Researcher: The target is CheW, a chemotaxis protein from cyanobacteria. Its sequence is: MPDTMANVVPDVVRDRVRDPLHAAGEGSTPVLFLLFAVGDAYYAIESASVVEVIPRVSLRAVRNFPTYVSGLFNYRSTIVPVIDLCQFIEQRPSGSNLSTRIIMVSHRGPDGSGRIFGLLAERVTDTLMKAPASFSDSALQANSKPYLGGVALDERGLIQVIHLDVLLRHASAGVPSETLSLATP

The starting design, a 69-residue minibinder, is: MKLILKLDREDPGYRQFRKRTGKREIRINQYDDGFFFVKVNQAFFVKDRERAEKLLRKIFGDDVELELR

This is the structural model for those sequences.
């Protein structure tokens, strides 16, 4: 396989065999992350899961859903639930600043169906290229919040990875299956 | 060389532009607050047009000019 420089450069640039001695892992290859905040803490999700970023929109409130489900809205003819990440992670609602945005993400459910979710998050302002190996595991948080991954130091402070598939599996457990079926494009 | 993307949809707070390049699709959202979303293979979110243009020049070449119609 040709060596690839696809992290910043498009796939039209050659797709080459990775260095054969690189068999130890993909953790040294930089990966693109979308950054956001909850309070003073920064978090990152892999950009590959991101469909797009949109401004905060009006949501239809839902009864008997978990408090971290801010509501539903019609996204490109698909009814999708929006997870308030500030509520989910820190048990407080997201603020109303202009940089509070909805990150539209794709997620494969347990039945193999593709699903679209909105993630409401604060200070959605930047993208970061980091090697996954540059994040150190946080043993103290792994048992209580399994969707949190490693931590890296950045000029903004600490940035913690979110394992999005794990987060969405946990968050969607409280969402009725009928609603989850609607979130399939 | 001009990289021309055409308006695909307009929503409150932002507009989405598209161009198909062979097997690939380029999408750019231009937001009212000046931010840009750029997706070629991976999605980038950058604070202004200058950064979006610099990214596109790294991807497509230094002589690229971005045009949103």
């Amino acid at each position: 396989m040709p060596d690839t420089m696809a992290n910043v450069v498009p796939d039209v640039v050659r797709d080459r065999v990775r260095d054969p001695l690189h068999a130890a892992g993909e953790g040294s290859t930089p990966v693109l992350f979308l950054l956001f905040a909850v309070g003073d803490a920064y978090y990152a999700i892999e950009s590959a899961s991101v469909v797009e970023v949109i401004p905060r929109v009006s949501l239809r409130a839902v009864r008997n859903f978990p408090t971290y489900v801010s509501g539903l809205f019609n996204y490109r003819s698909t009814i999708v639930p929006v997870i308030d990440l500030c509520q989910f992670i820190e048990q407080r609602p997201s603020g109303s600043n202009l940089s509070t945005r909805i990150i539209m993400v794709s997620h494969r459910g347990p039945d193999g169906s593709g699903r679209i979710f909105g993630l409401l998050a604060e200070r959605v302002t930047d993208t970061l290229m980091k090697a996954p190996a540059s994040f150190s595991d946080s043993a103290l948080q792994a048992n209580s919040k399994p969707y949190l991954g490693g931590v890296a130091l950045d000029e903004r402070g600490l940035i913690q990875v979110i394992h999005l598939d794990v987060l969405l599996r946990h968050a969607s457990a409280g969402v009725p299956s009928e609603t989850l079926s609607l979130a399939t494009p | 060389m001009k990289l021309i993307l055409k308006l695909d949809r307009e929503d409150p707070g932002y507009r989405q532009f598209r161009k198909r390049t062979g097997k690939r699709e380029i999408r750019i959202n231009q937001y009212d607050d000046g931010f840009f979303f750029v997706k070629v293979n991976q999605a980038f979110f950058v604070k202004d047009r200058e950064r979006a243009e610099k990214l596109l020049r790294k991807i497509f070449g230094d002589d690229v000019e971005l045009e949103l119609r």

What is the site like?

Modeller: It consists mostly of strands and loops, mixing hydrophobic and charged side chains. Every structure and effect I describe comes from computation, not measurement.

Researcher: The first candidate has Y to I at position 31 and A to R at 43, both in binder strands. The starting design has no reliable pose, so neither has known contacts. Do these mutations confer improved recognition of the target?

Modeller: No, predicted recognition worsens. The placement stays uncertain, so no contacts explain it.

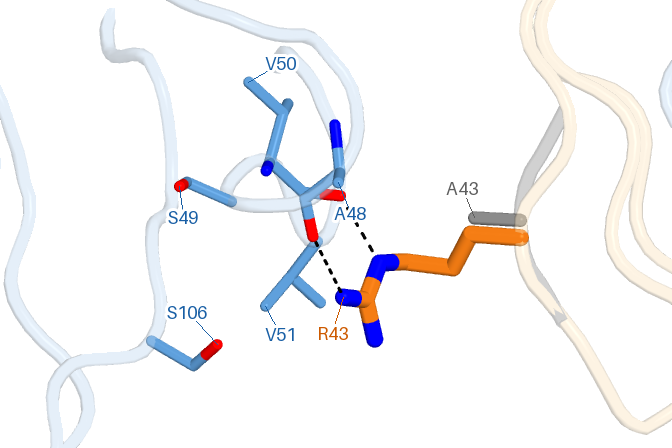
A to R at binder position 43 near target S49, V50 and V51, with the old side chain gray, the new one orange and target residues blue. Only one of the repeated predictions is pictured each time, with dashes for its possible hydrogen bonds; the text counts only contacts that most of the models share.

Researcher: Again from the start, do Y to T at position 31 and F to R at 37, in the next strand, leave predicted binding intact?

Modeller: No, they impair it. Both trade an aromatic ring for a polar group, but without a dependable pose the cause is unclear.

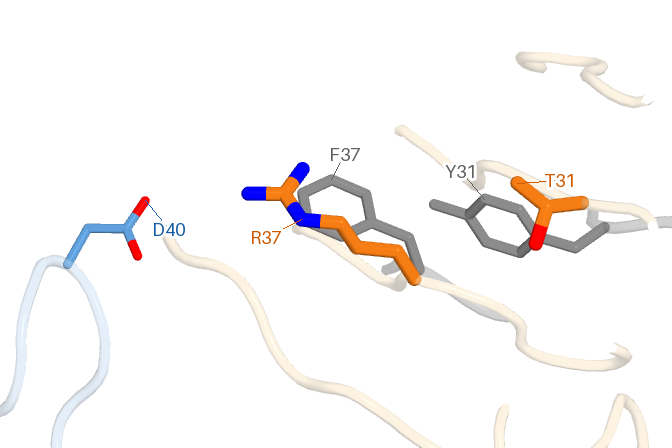
F to R at position 37 and Y to T at 31, with target D40.

Researcher: Take P to Y at loop position 12, with F to W at 35 and F to V at 44 in strands. How does this candidate fare against the start?

Modeller: It is predicted to fare worse. There is still no trustworthy pose to interpret, and the starting design stays.

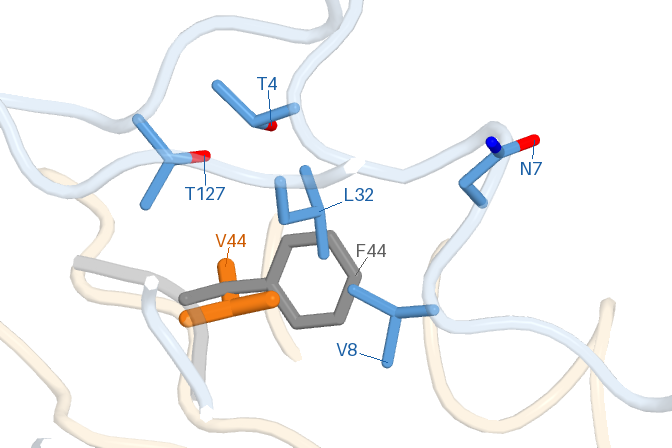
F to V at position 44, with target N7, V8, L32 and T127.

Researcher: What happens to binding with only Y to F at position 31?

Modeller: Predicted binding improves greatly, and this becomes the current lead. A defined pose appears, with F31 resting against target V53, I54, P55 and R101. Only a hydroxyl is removed, so this largely hydrophobic patch probably suits a ring with no polar tip to bury.

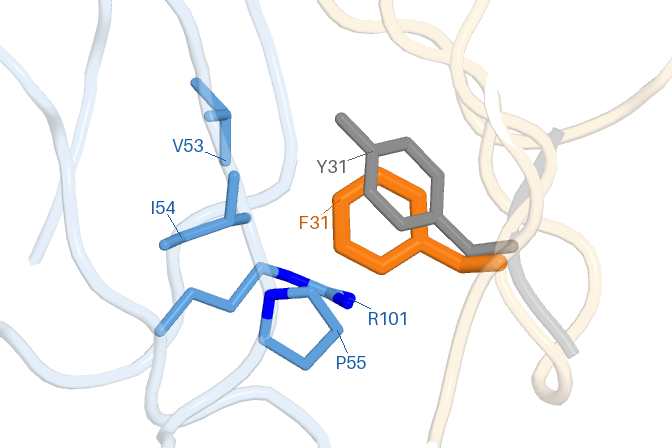
Y to F at position 31, with target V53, I54, P55 and R101.

Researcher: Next come D to I at position 11, F to M at 45 and A to V at 52. Binder strand residue D11 and helix residue A52 have no stable contacts. F45 touches target V53, R101, V124 and T125, and pairs its backbone with T127. Is this candidate a stronger binder?

Modeller: Yes, it is predicted to be much stronger, and all three mutations carry forward. The pose shifts. M45 keeps those side-chain contacts, adds target L34 and D126, and hydrogen-bonds to T127. Binder I11 grazes target V57, while binder V52 stays uninvolved. Binder R27 and D33 also reach target E52 and L98, respectively. Flexible methionine may fit better than a rigid ring, though the credit cannot be divided.

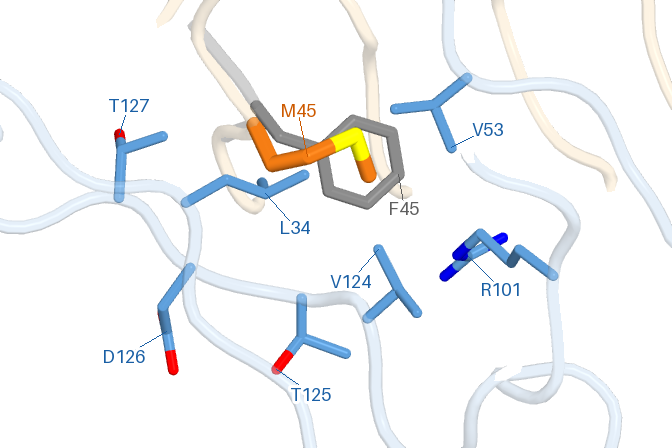
F to M at position 45, with target L34, V53, R101 and V124 to T127.

Researcher: Consider F to L at position 31, whose ring covers target V53, I54, P55 and R101, and Q to T at loop position 42, which touches target L32. I claim this candidate and the current lead bind about equally. True or false?

Modeller: False; it is predicted to bind far worse. T42 keeps its contact, but L31 reaches only P55 and R101. The pose moves, M45 loses target V124 and a hydrogen bond to T127, and binder R18 nears the similarly charged target R76. Leucine may be too small for the patch, although the two mutations aren't separated.

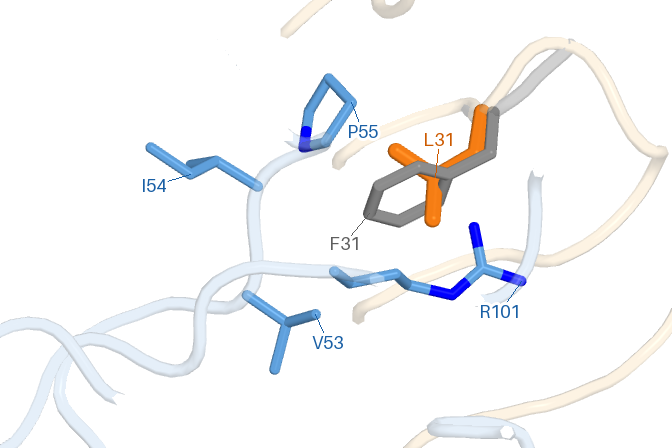
F to L at position 31, with target V53, I54, P55 and R101.

Researcher: Binder Y14, in a strand, lies against target I54 and P55, while binder K54, in the helix, has no lasting contact. Do Y to M at position 14 and K to E at 54 improve recognition?

Modeller: Yes, predicted recognition improves, making this the current lead. M14 keeps both contacts, and binder E54 has no steady partner. Binder I11 gains target P55, while binder R27 leaves target E52. Methionine may let the hydrophobic residues settle together, but the charge reversal could also contribute.

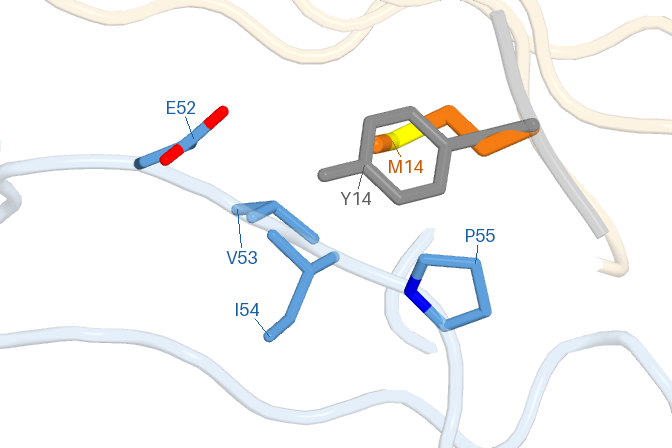
Y to M at position 14, with target E52, V53, I54 and P55.

Researcher: Now take M to Q at position 14, Q to I at 16 and Q to R at 42. M14 touches target I54 and P55, Q16 hydrogen-bonds to target E52 and R76, and Q42 touches target L32. Is binding left intact?

Modeller: No, predicted binding is badly impaired. R42 retains L32. Q14 keeps P55 and bonds to the V53 backbone but loses I54, and I16 merely brushes E52. The pose shifts, breaking binder N29's bond to target V53 and M45's backbone pairing with T127. Positions 14 and 16 plausibly get each other's chemistry: polar where packing is needed, nonpolar where hydrogen bonds are.

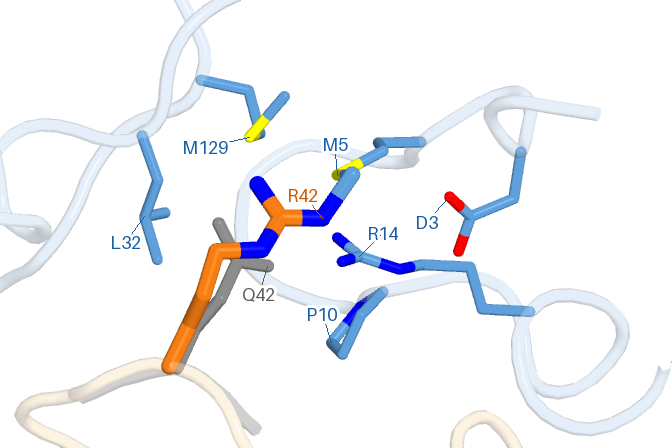
Q to R at position 42, with target M5, P10, R14 and L32.

Researcher: Binder R9 sits near target R76. A43 touches target V50 and bonds through its backbone to S47, and M45 spans its broad patch. How do R to K at position 9, A to P at 43 and M to H at 45 fare against the current lead?

Modeller: Far worse, by prediction. K9 keeps the like-charge pairing, P43 loses its contacts, and H45 only skims T127. Binder F35 gains target R101, but Q16, K39 and Q42 each lose a contact. Proline lacks a backbone NH and histidine is fairly polar, so both may unsettle this strand.

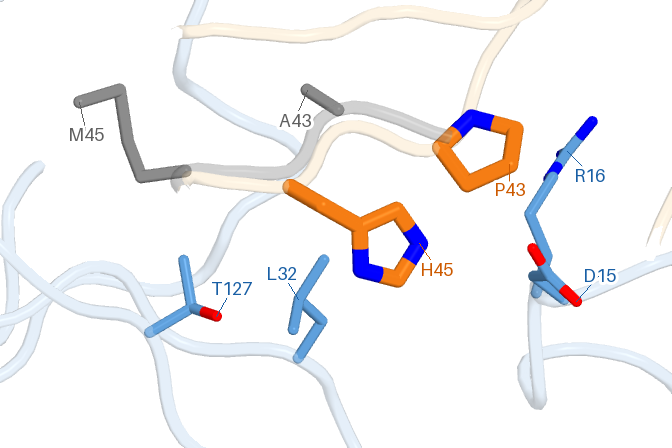
M to H at position 45 and A to P at 43, with target D15, R16, L32 and T127.

Researcher: Binder F35 rests on target T125, and Q42 on target L32. What happens with F to W at position 35 and Q to E at 42?

Modeller: Binding is predicted to deteriorate. E42 keeps L32 and W35 adds target D126, but M45 loses V124. The larger ring may crowd the methionine, or the new charge may sit poorly beside leucine.

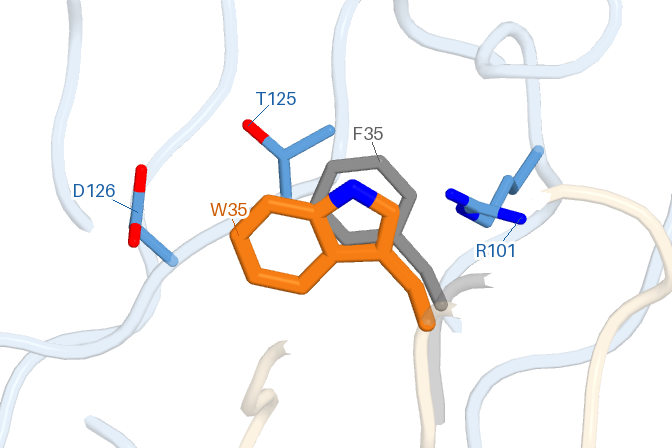
F to W at position 35, with target R101, T125 and D126.

Researcher: Binder Q16 bonds to target E52 and R76, N29 bonds to E52 and the V53 backbone, and F31 covers its patch. Do Q to G at position 16, N to R at 29 and F to M at 31 make a stronger binder?

Modeller: No, the prediction is a much weaker one, with no reliable pose left. Removing two hydrogen-bonding amides and the ring together probably takes away too much support.

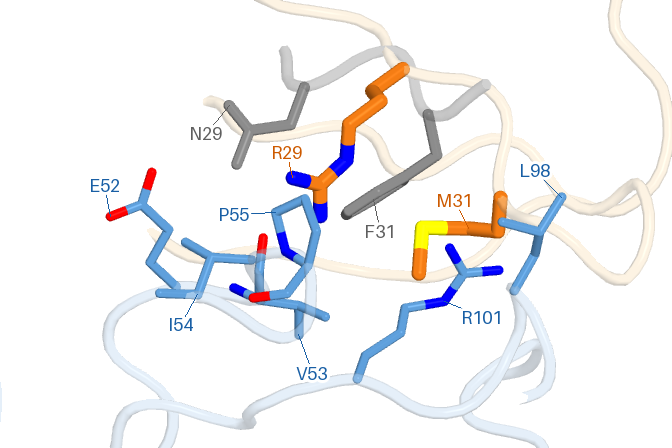
F to M at position 31 and N to R at 29, with target E52, V53, P55 and R101.

Researcher: Take N to D at position 29, which bonds to target E52 and V53, with F to W at 35, beside target T125. This candidate binds about as well as the current lead: true or false?

Modeller: False; modelled binding is far worse. D29 loses both hydrogen bonds and puts a negative charge beside E52. W35 again adds D126 while M45 loses V124. The pose shifts, bringing binder K58 onto target P10. Aspartate cannot donate hydrogen bonds as asparagine does, which likely matters, though tryptophan may share the blame.

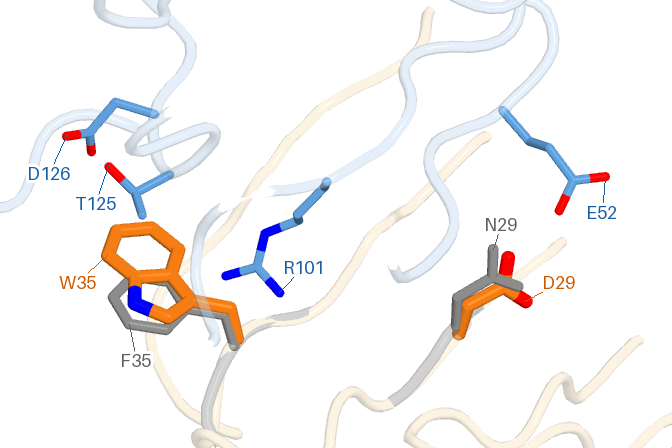
F to W at position 35 and N to D at 29, with target E52, R101, T125 and D126.

Researcher: Binder R27, in a strand, lies near target R76, another positive charge. Does R to D at position 27 improve recognition?

Modeller: No, computed recognition worsens. D27 forms no steady contact, so removing the apparent repulsion brings no new partner. The contacts don't explain the decline.

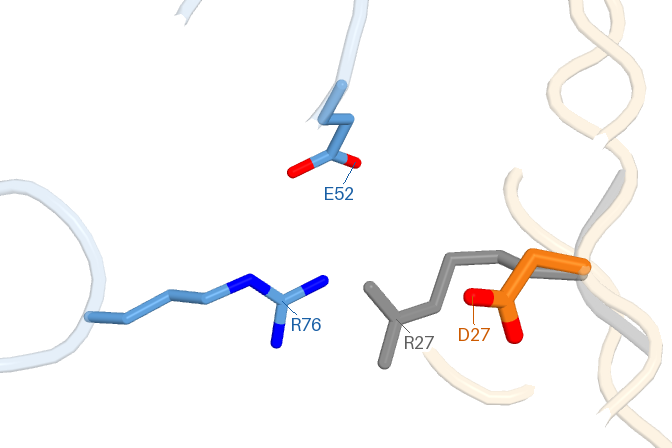
R to D at position 27, with target E52 and R76.

Researcher: Do R to A at position 27, near target R76, and A to N at 43, which contacts target S47 and V50, leave binding intact?

Modeller: No, predicted binding suffers greatly. A27 has no stable partner. N43 keeps alanine's contacts and adds bonds to the S47 and V50 backbones, and binder F37 gains V50. However, binder K39 loses its bond to V50, and M45 loses V124. Asparagine may displace the lysine, though losing R27 could also count.

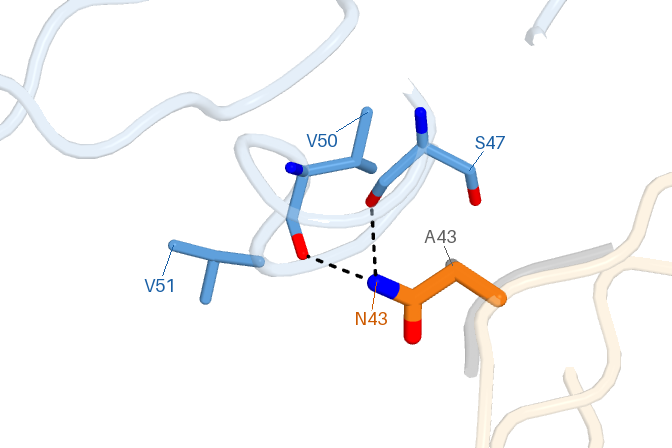
A to N at position 43, with target S47, V50 and V51.

Researcher: Binder F44 touches target L32, and M45 reaches target L34, V53, R101 and V124 to T127. How does F to N at position 44 with M to N at 45 fare?

Modeller: It is expected to fare far worse. N44 swaps L32 for bonds to the target's S47 and V50 backbones, and N45 hardly reaches T127. Binder F35 and F37 gain contacts, but D33 loses target L98 and A43 its bond to S47. Short amides probably cannot replace the hydrophobic packing.

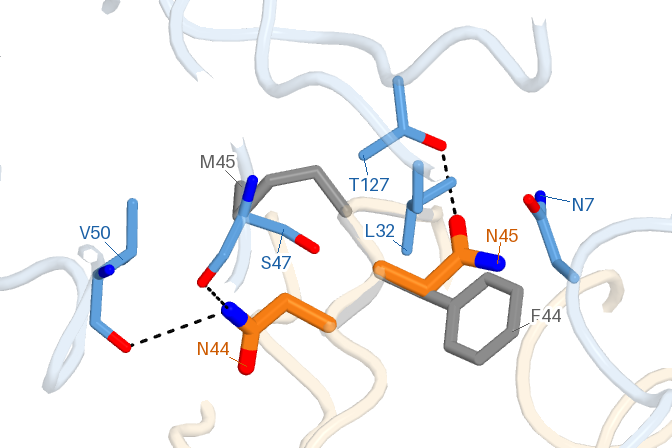
M to N at position 45 and F to N at 44, with target L32, S47, V50 and T127.

Researcher: What happens with R to W at position 9, near target R76, and Q to E at 42, against target L32?

Modeller: Predicted binding deteriorates. W9 lies against target I54, Y75 and R76, and E42 keeps L32, so the contacts offer no explanation. Glutamate at 42 also appears in another weaker candidate, but never alone.

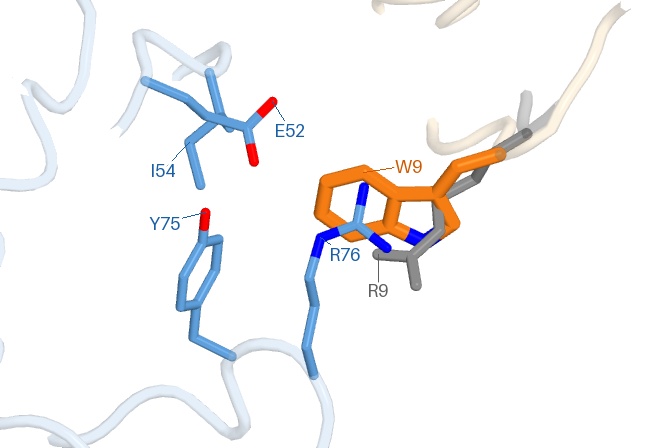
R to W at position 9, with target E52, I54, Y75 and R76.

Researcher: Which design is best overall?

Modeller: The current lead, carrying I11, M14, F31, M45, V52 and E54. It has a confidently modelled interface and far better predicted binding than the start. Its sequence is: MKLILKLDREIPGMRQFRKRTGKREIRINQFDDGFFFVKVNQAFMVKDRERVEELLRKIFGDDVELELR

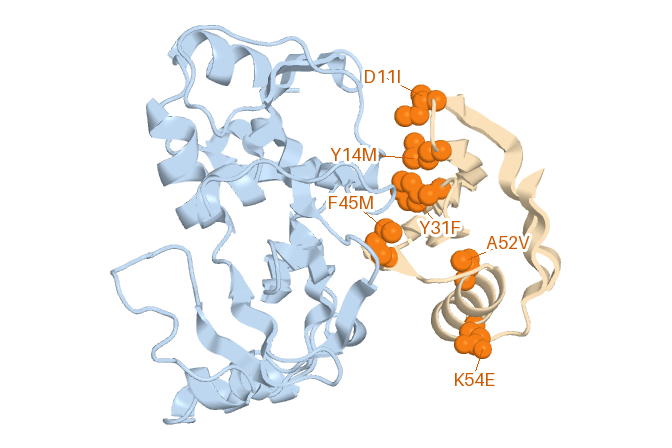
The final complex, with the target pale blue, the binder pale orange and side chains that differ from the start as orange spheres.

Researcher: What does this target want from a binder?

Modeller: The predictions favor two hydrophobic anchors. One is phenylalanine at binder position 31, on target V53, I54, P55 and R101, supported by I11 and M14. The other is methionine at 45, reaching target L34, V53 and V124 to D126, with its backbone paired to T127.

Between them, the predictions favor neutral amides at binder 16 and 29 for hydrogen bonds to target E52, R76 and the V53 backbone. The best design also keeps A43 small, K39 bonded to the target's V50 and V51 backbones, and D33 in a salt bridge with target R101.

They disfavor tyrosine at 31 and aspartate at 27. Less certainly, since these mutations come in groups, avoid non-aromatic residues at 31, polar ones at 45, acids at 29 or 42, tryptophan at 35, and proline or asparagine at 43. Extra contacts or the removal of a like-charge pair do not by themselves ensure better predicted binding.